# Designing a minibinder against an Agenet domain-containing protein

A phenylalanine flanked by a glycine and a valine sat on a loop of the target, an Agenet domain-containing protein from Ranunculales. Around it lay other aromatic rings and several acidic side chains. All complexes described here were modeled, so the binding outcomes are predictions rather than measurements.

Target sequence: MSFKKGDSVEVHSNQEGFVGSYFAAKVVMPMGKNKYLVEYQTLVTDDDKKQMLQEVVNAREIRPTPPEILVPRFYLLDTVDVWDNDGWWVGRVNFRPTLKEYSVYFESTGEEIDYPYHNMRLHQEWENGKWYPSPRHNVVSYSRDS

Starting 70-residue binder, the first lead: MSEVITREEAREEFVRALRPLLDEARRQGIEGPPSELYERFSPALERQLPPQVFYMMKPFGRQFIAELLR

Computed backbone of the complex, before any changes:
């Protein structure tokens, strides 16, 4: 799989601290040896100057921007990506406290945080040039009783 | 041309600054979930770290704290 200048990608890593995050970037140029210089769309080097971060990454650390999968709602145990802190963070839907929000559990931190539908997308895996959406069980998310 | 730093290099520097802050909080009996601890430490980290390192690693601070607590 090869990428070219201008391609929209997402950067990820299996290293501790970074697992379960995806950050949008554009390919600046191939660097040879399966490496690419990318420019992040949200990560900066200085808050005041708004200079976008650039990083040399391995091809295995990038994927194309995933296709949109529009669903009317999320269900209990759906694996989702949540937009927060300038990136996408993988979590699992635990329950639905309101009609417009979902509670999402993040295994990496042990935290459960509420997010609106519009900050969420179904999680997808990129393998061997193909997209694999996470399995769905069509189970209604539970509201917590008082 | 600006120097390019990797996330791995920035993580090492960030965690090195974070660890003493977490150790001191634990000695003082300060507890909480990673998000609350990070909000407490973030101003000190911003002052101590080069801006490039701080802003690159800022989104990951909660996860770094969670790893150090394990």
């Amino acid at each position: 799989m090869s990428f070219k200048k201008g391609d929209s990608v997402e950067v990820h890593s299996n290293q501790e601290g970074f697992v379960g995050s995806y950050f949008a970037a554009k390919v600046v140029m191939p660097m040879g040896k399966n490496k690419y210089l990318v420019e992040y769309q949200t990560l900066v080097t200085d808050d005041d100057k708004k200079q976008m971060l650039q990083e040399v990454v391995n091809a295995r650390e990038i994927r194309p921007t995933p296709p949109e999968i529009l669903v009317p709602r999320f269900y209990l145990l759906d694996t989702v990506d949540v937009w927060d802190n300038d990136g996408w963070w993988v979590g699992r839907v635990n329950f639905r406290p309101t009609l417009k929000e979902y509670s999402v559990y993040f295994e990496s931190t042990g935290e459960e945080i509420d997010y609106p539908y519009h900050n969420m997308r179904l999680h997808q895996e990129w393998e061997n040039g193909k997209w694999y959406p996470s399995p769905r069980h069509n189970v209604v998310s539970y509201s917590r009783d008082s | 041309m600006s120097e390019v730093i990797t996330r791995e290099e920035a993580r090492e520097e960030f965690v090195r600054a974070l660890r003493p802050l977490l150790d001191e909080a634990r000695r003082q009996g300060i507890e909480g979930p990673p998000s609350e601890l990070y909000e407490r430490f973030s101003p000190a980290l911003e002052r101590q770290l080069p801006p490039q390192v701080f802003y690159m690693m800022k989104p990951f601070g909660r996860q770094f704290i969670a790893e150090l607590l394990r």

Every substitution was made in the binder, on the current lead.

## Trial 1: R7G/P34H/A66L

When R7G/P34H/A66L was modeled, the complex was greatly destabilized. Binder Arg7 had rested against target Phe18 and formed a salt bridge with Glu55, neither of which a glycine side chain could do. Binder Pro34 and Ala66 had touched target Glu111 and Thr109, respectively. The variant had no reliable docking position, and blame could not be apportioned.

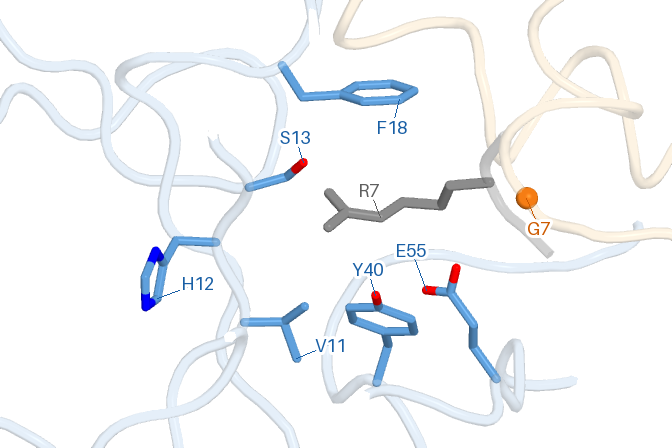
R7G near target Phe18 and Glu55, overlaid on the earlier pose, with the old side chain gray, the new one orange and target residues blue. Each close-up shows one of several predicted models, with close polar atoms joined by dashes; the text follows the consensus of the predictions, so the two can differ.

## Trial 2: V4W/R7V/R70M

Per the model, V4W/R7V/R70M probably lowered affinity sharply. Binder Val4 had leaned on target Glu55, and Arg70 had hydrogen-bonded to the backbone of target Ser108. The new placement was uncertain. Losing the Arg7 salt bridge was again a plausible cause, though untested alone.

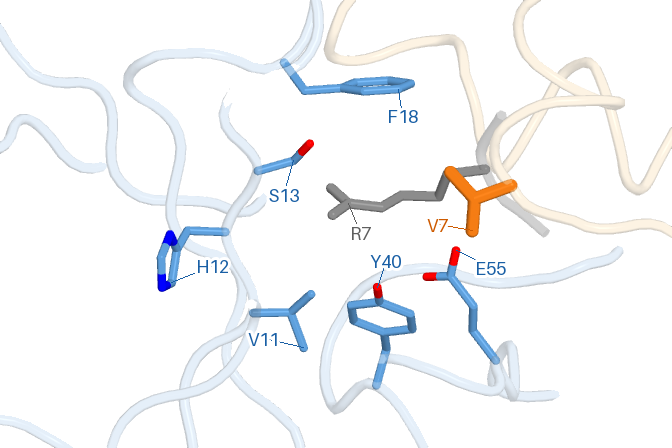
R7V near target Phe18, Tyr40 and Glu55, overlaid on the earlier pose.

## Trial 3: A66E

When A66E was introduced, the predicted complex was weaker. Binder Ala66 had nestled against target Thr109, and the variant gave no trustworthy pose. Glutamate may have been too large there, or unwelcome near an acidic surface.

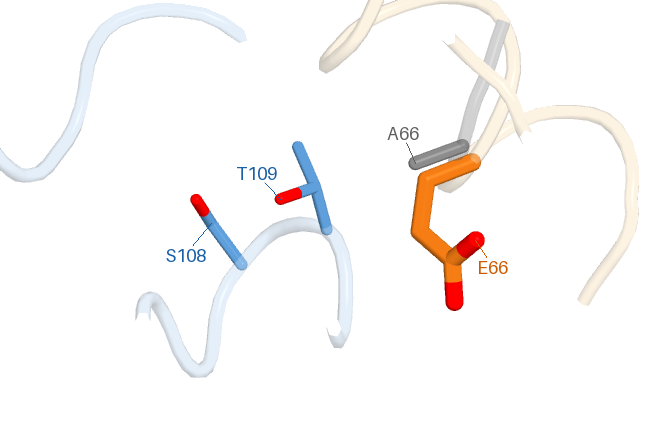
A66E beside target Ser108 and Thr109.

## Trial 4: E8Q/F60L/E67Q

There was reason to expect that E8Q/F60L/E67Q made binding weaker. The glutamines removed negative charges near target Glu61 and Glu16, but gave up hydrogen bonds to target Gln15 and the Gly17 backbone. Binder Leu60 still met target Phe18, Phe23 and Trp89, while binder Phe64 lost Phe18. Poorer aromatic packing and lost hydrogen bonds may have outweighed the electrostatic relief.

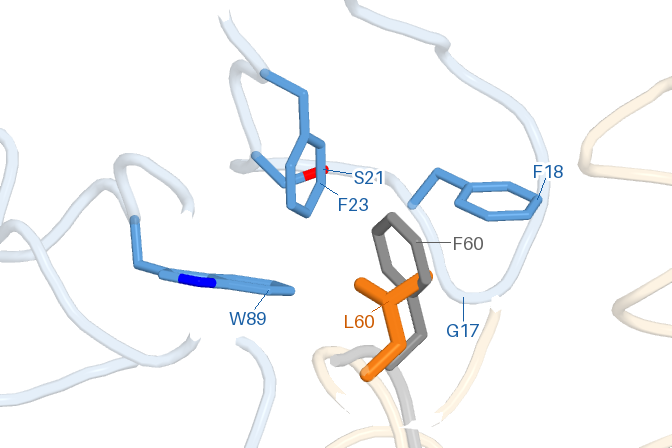
F60L among target Phe18, Phe23 and Trp89.

## Trial 5: Q52S/R62Y/R70T

With Q52S/R62Y/R70T, binding was predicted to be poorer. Binder Ser52 lost the backbone hydrogen bond to target Thr45, Tyr62 lost the salt bridge to target Asp84, and Thr70 no longer reached target Ser108. Any of these losses could have contributed.

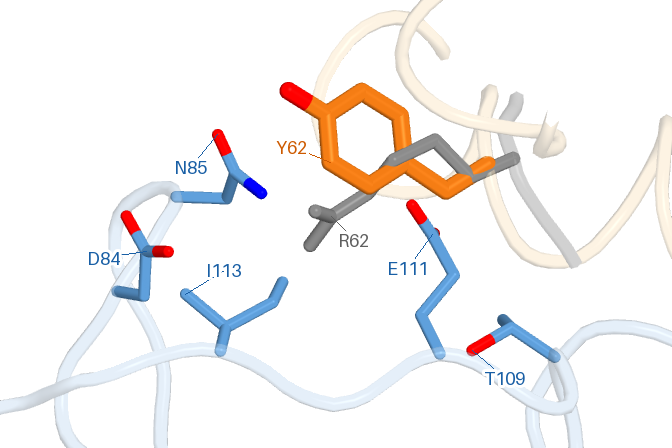
R62Y near target Asp84, Asn85 and Glu111.

## Trial 6: A66V

The computed verdict on A66V was reduced binding, and no dependable pose emerged. Since neutral valine fared badly just as glutamate had, crowding against target Thr109 seemed a better explanation than charge.

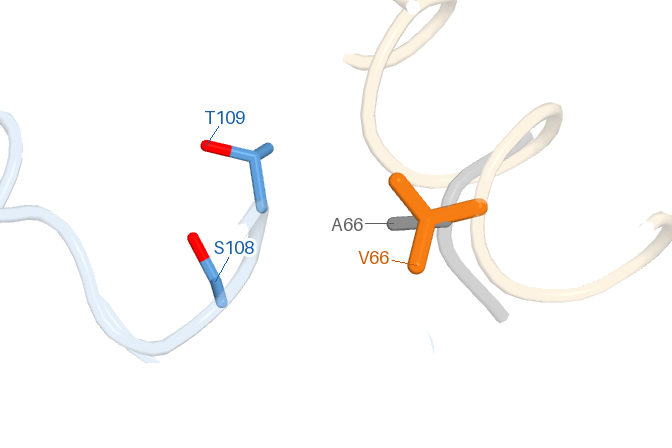
A66V beside target Ser108 and Thr109.

## Trial 7: R62Y

When R62Y was modeled alone, the complex was destabilized. The salt bridge to target Asp84 vanished, and the tyrosine only grazed target Asn85, Thr109 and Glu111. A new bridge from binder Arg11 to target Glu16 did not compensate. This acidic patch apparently preferred a positive partner.

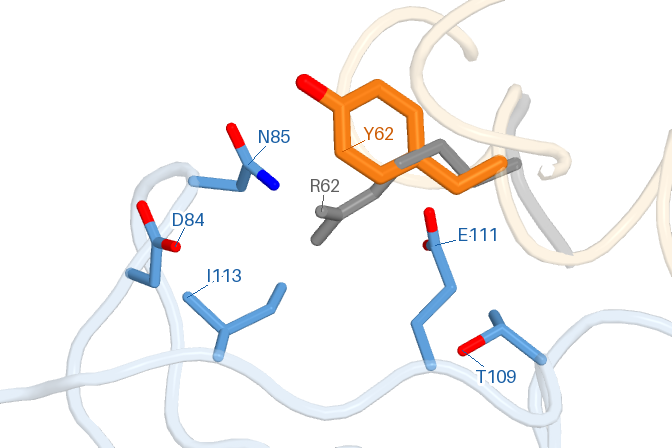
R62Y near target Asp84, Thr109 and Glu111.

## Trial 8: V4I/R11Q/P34M

Per the model, V4I/R11Q/P34M probably left affinity about the same, and the lead was retained. Like the arginine before it, binder Gln11 touched target Phe18 and hydrogen-bonded to the Glu16 backbone, so neither contact needed a charge. Binder Met34 kept the contact with target Glu111, while Ile4 only brushed target Glu55 and its neighbors.

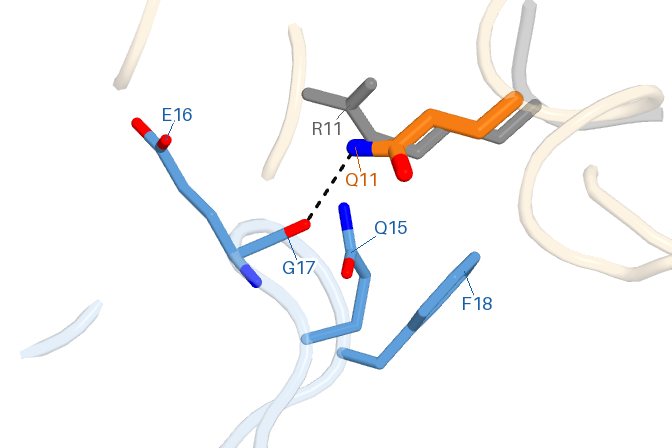
R11Q beside target Glu16 and Phe18.

## Trial 9: Y55I

When Y55I was introduced, the modeled complex was about as stable, so the lead stayed. Isoleucine held on to target Val44 and Thr45 but fell short of Asp46 and Asp47. The tyrosine's extra reach apparently added little in this design.

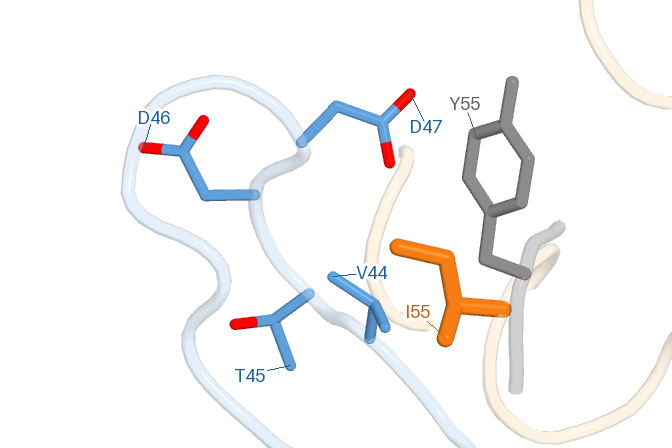
Y55I along target Val44, Thr45, Asp46 and Asp47.

## Trial 10: Y38R

There was reason to expect that Y38R made binding stronger, and it became the current lead. Tyr38, on the binder's second helix, had made no lasting target contact, whereas arginine hydrogen-bonded to target Asn85. Binder Arg62 also gained a salt bridge with target Glu111. A long, positive donor plausibly suited this polar, acidic edge.

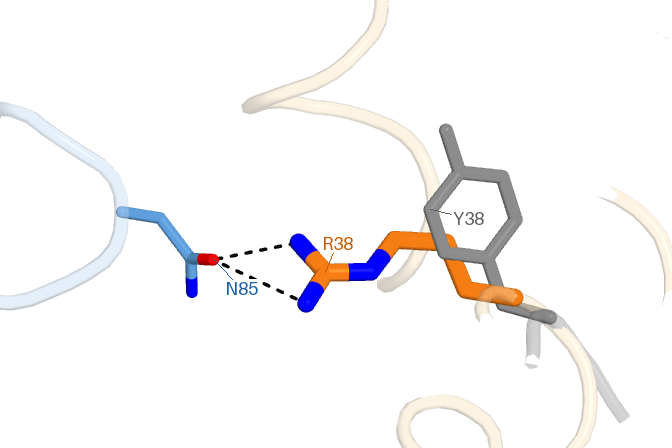
Y38R beside target Asn85.

## Trial 11: E3R/R11Y/Q63R

With E3R/R11Y/Q63R, binding was predicted to be much better, and all three joined Arg38 in the current lead. Binder Arg63 kept the glutamine's hydrogen bond to target Ser108 and its packing against Trp89, and added hydrogen bonds to the backbone of target Gly17, Val19 and Gly20. Arginine's branched tip is well suited to gathering a loop's carbonyl oxygens.

Binder Tyr11 lay against target Phe18, giving up the bond to Glu16, and Arg3 merely skimmed target Gln54. Nearby, binder Ile5 paired backbones with Gln54, and Arg7 bonded to the target His12 backbone. Binder Pro34 and Ser35 loosened from target Glu111. Arg63 looked like the main contributor, but no variant isolated it.

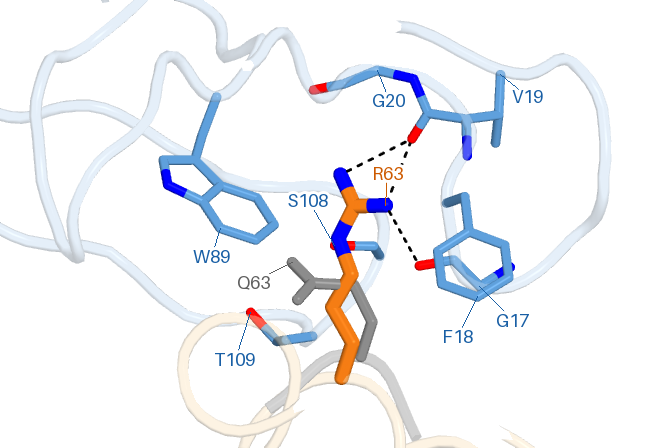
Q63R among target Gly17, Val19, Gly20, Trp89 and Ser108.

## Trial 12: S35D/R63F/F64A

The computed verdict on S35D/R63F/F64A was greatly reduced binding. Binder Phe63 still lay against target Trp89, Ser108 and Thr109 but offered no side-chain hydrogen bonds, and Ala64 left target Gly17 and Phe18. Binder Asp35 gained a backbone hydrogen bond to target Glu111, while the Ile5 pairing disappeared. Bulk alone seemed no replacement for Arg63, although losing Phe64 confounded that reading.

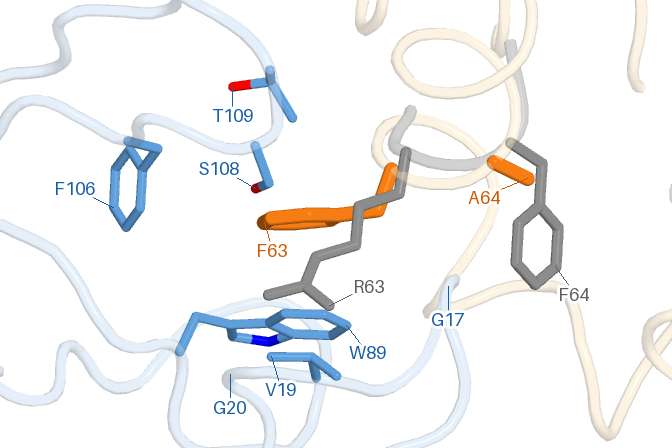
R63F and F64A near target Gly17, Gly20, Trp89 and Ser108.

## Trial 13: Y55D/F60L/R62Q

When Y55D/F60L/R62Q was modeled, the complex was strongly destabilized and the binder shifted. Binder Asp55 touched only target Asp46, a like charge, losing Val44 and the hydrogen bond to Asp47. Leu60 stayed among the aromatic rings but lost target Ser21, and Gln62 gave up the bridge to target Glu111. Added negative charge and lost positive charge probably both hurt on this acidic face.

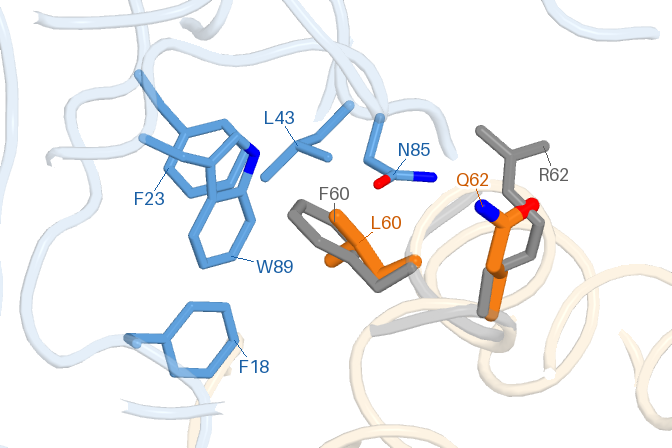
F60L and R62Q near target Phe18, Phe23, Asn85 and Trp89, with the old binder overlaid on the new pose.

## Trial 14: M1Q/R38L/R70T

Per the model, M1Q/R38L/R70T probably lowered affinity a great deal. Binder Leu38 could not keep the hydrogen bond to target Asn85, and the Ile5 pairing was lost too. Position 1 made no stable contact either way, and Thr70 gave up only glancing ones. R38L was the likeliest culprit, consistent with trial 10, but was not isolated.

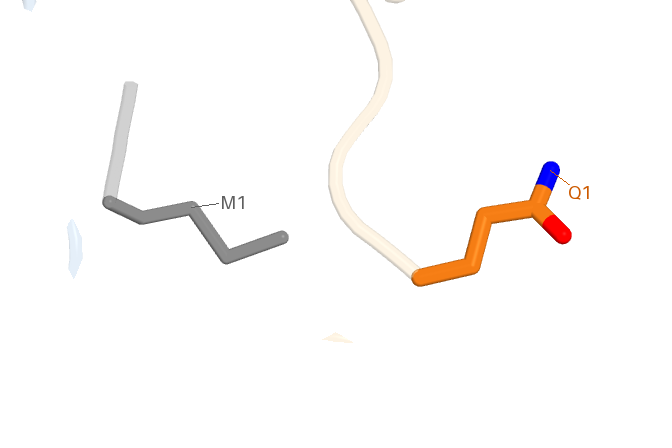
M1Q, with the old binder overlaid on the new pose and no target residue close enough to draw.

## Trial 15: I5M/R63E/F64H

When I5M/R63E/F64H was introduced, the predicted complex was far weaker. Binder Glu63 retained only a contact with target Ser108, and a carboxylate cannot donate hydrogen bonds to loop carbonyls. His64 touched target Glu16 and Gly17 but not Phe18, and Met5 lost the pairing with target Gln54. Losing the hold on the Phe18 loop was a plausible cause.

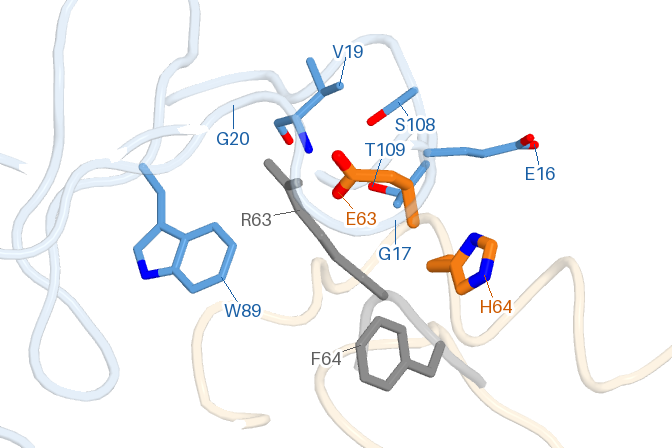
R63E and F64H near target Glu16, Gly17, Gly20 and Ser108.

## Trial 16: R26A

There was reason to expect that R26A made binding much weaker. Neither arginine nor alanine at this first-helix position had a persistent target contact, so direct contacts did not explain the result. Binder Ile5 lost target Gln54, and Met56 lost target Tyr40 and Glu55, suggesting an indirect effect through the binder's fold or overall charge.

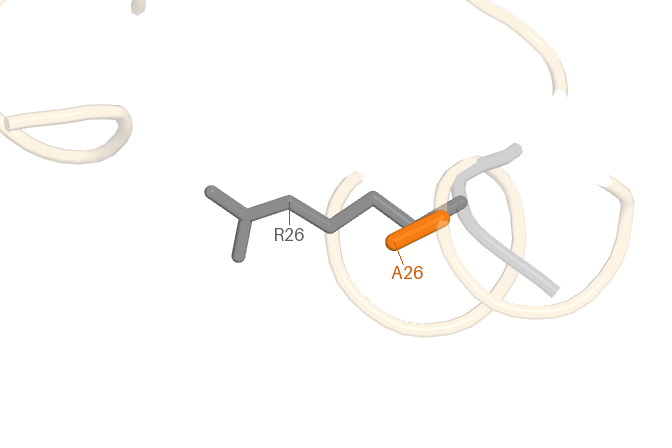
R26A, with no target residue close enough to draw.

## What this target wants from a binder

The best design came from trial 11 and carried E3R/R11Y/Y38R/Q63R. It had a confidently modeled interface and was predicted to bind far better than the start.

Final sequence: MSRVITREEAYEEFVRALRPLLDEARRQGIEGPPSELRERFSPALERQLPPQVFYMMKPFGRRFIAELLR

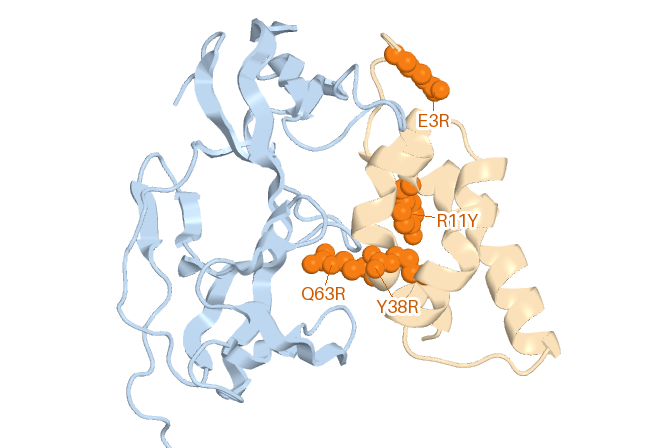
The whole final complex, with the target pale blue, the binder pale orange and the changed side chains as orange spheres.

The predictions favored a nonpolar core around target Phe18, supplied by binder Tyr11, Met57, Phe60 and Phe64, with Phe60 also meeting target Phe23 and Trp89. Around it they favored arginines: binder Arg7 for target Glu55 and Glu61, Arg38 for Asn85, Arg62 for the Asp84 and Glu111 patch, and Arg63 for the loop backbone from Gly17 to Gly20. Backbone pairings joined binder Ile5 to target Gln54 and binder Gln52 to target Thr45.

Single substitutions supported arginine at binder positions 26, 38 and 62 and a small alanine at 66, and showed that 55 tolerated isoleucine in the starting design. The other preferences rested on combined substitutions or modeled contacts. The predictions argued against enlarging Ala66, shrinking Phe60 or Phe64, putting acids at 55 or 63, and assuming that a residue without target contacts was free to change.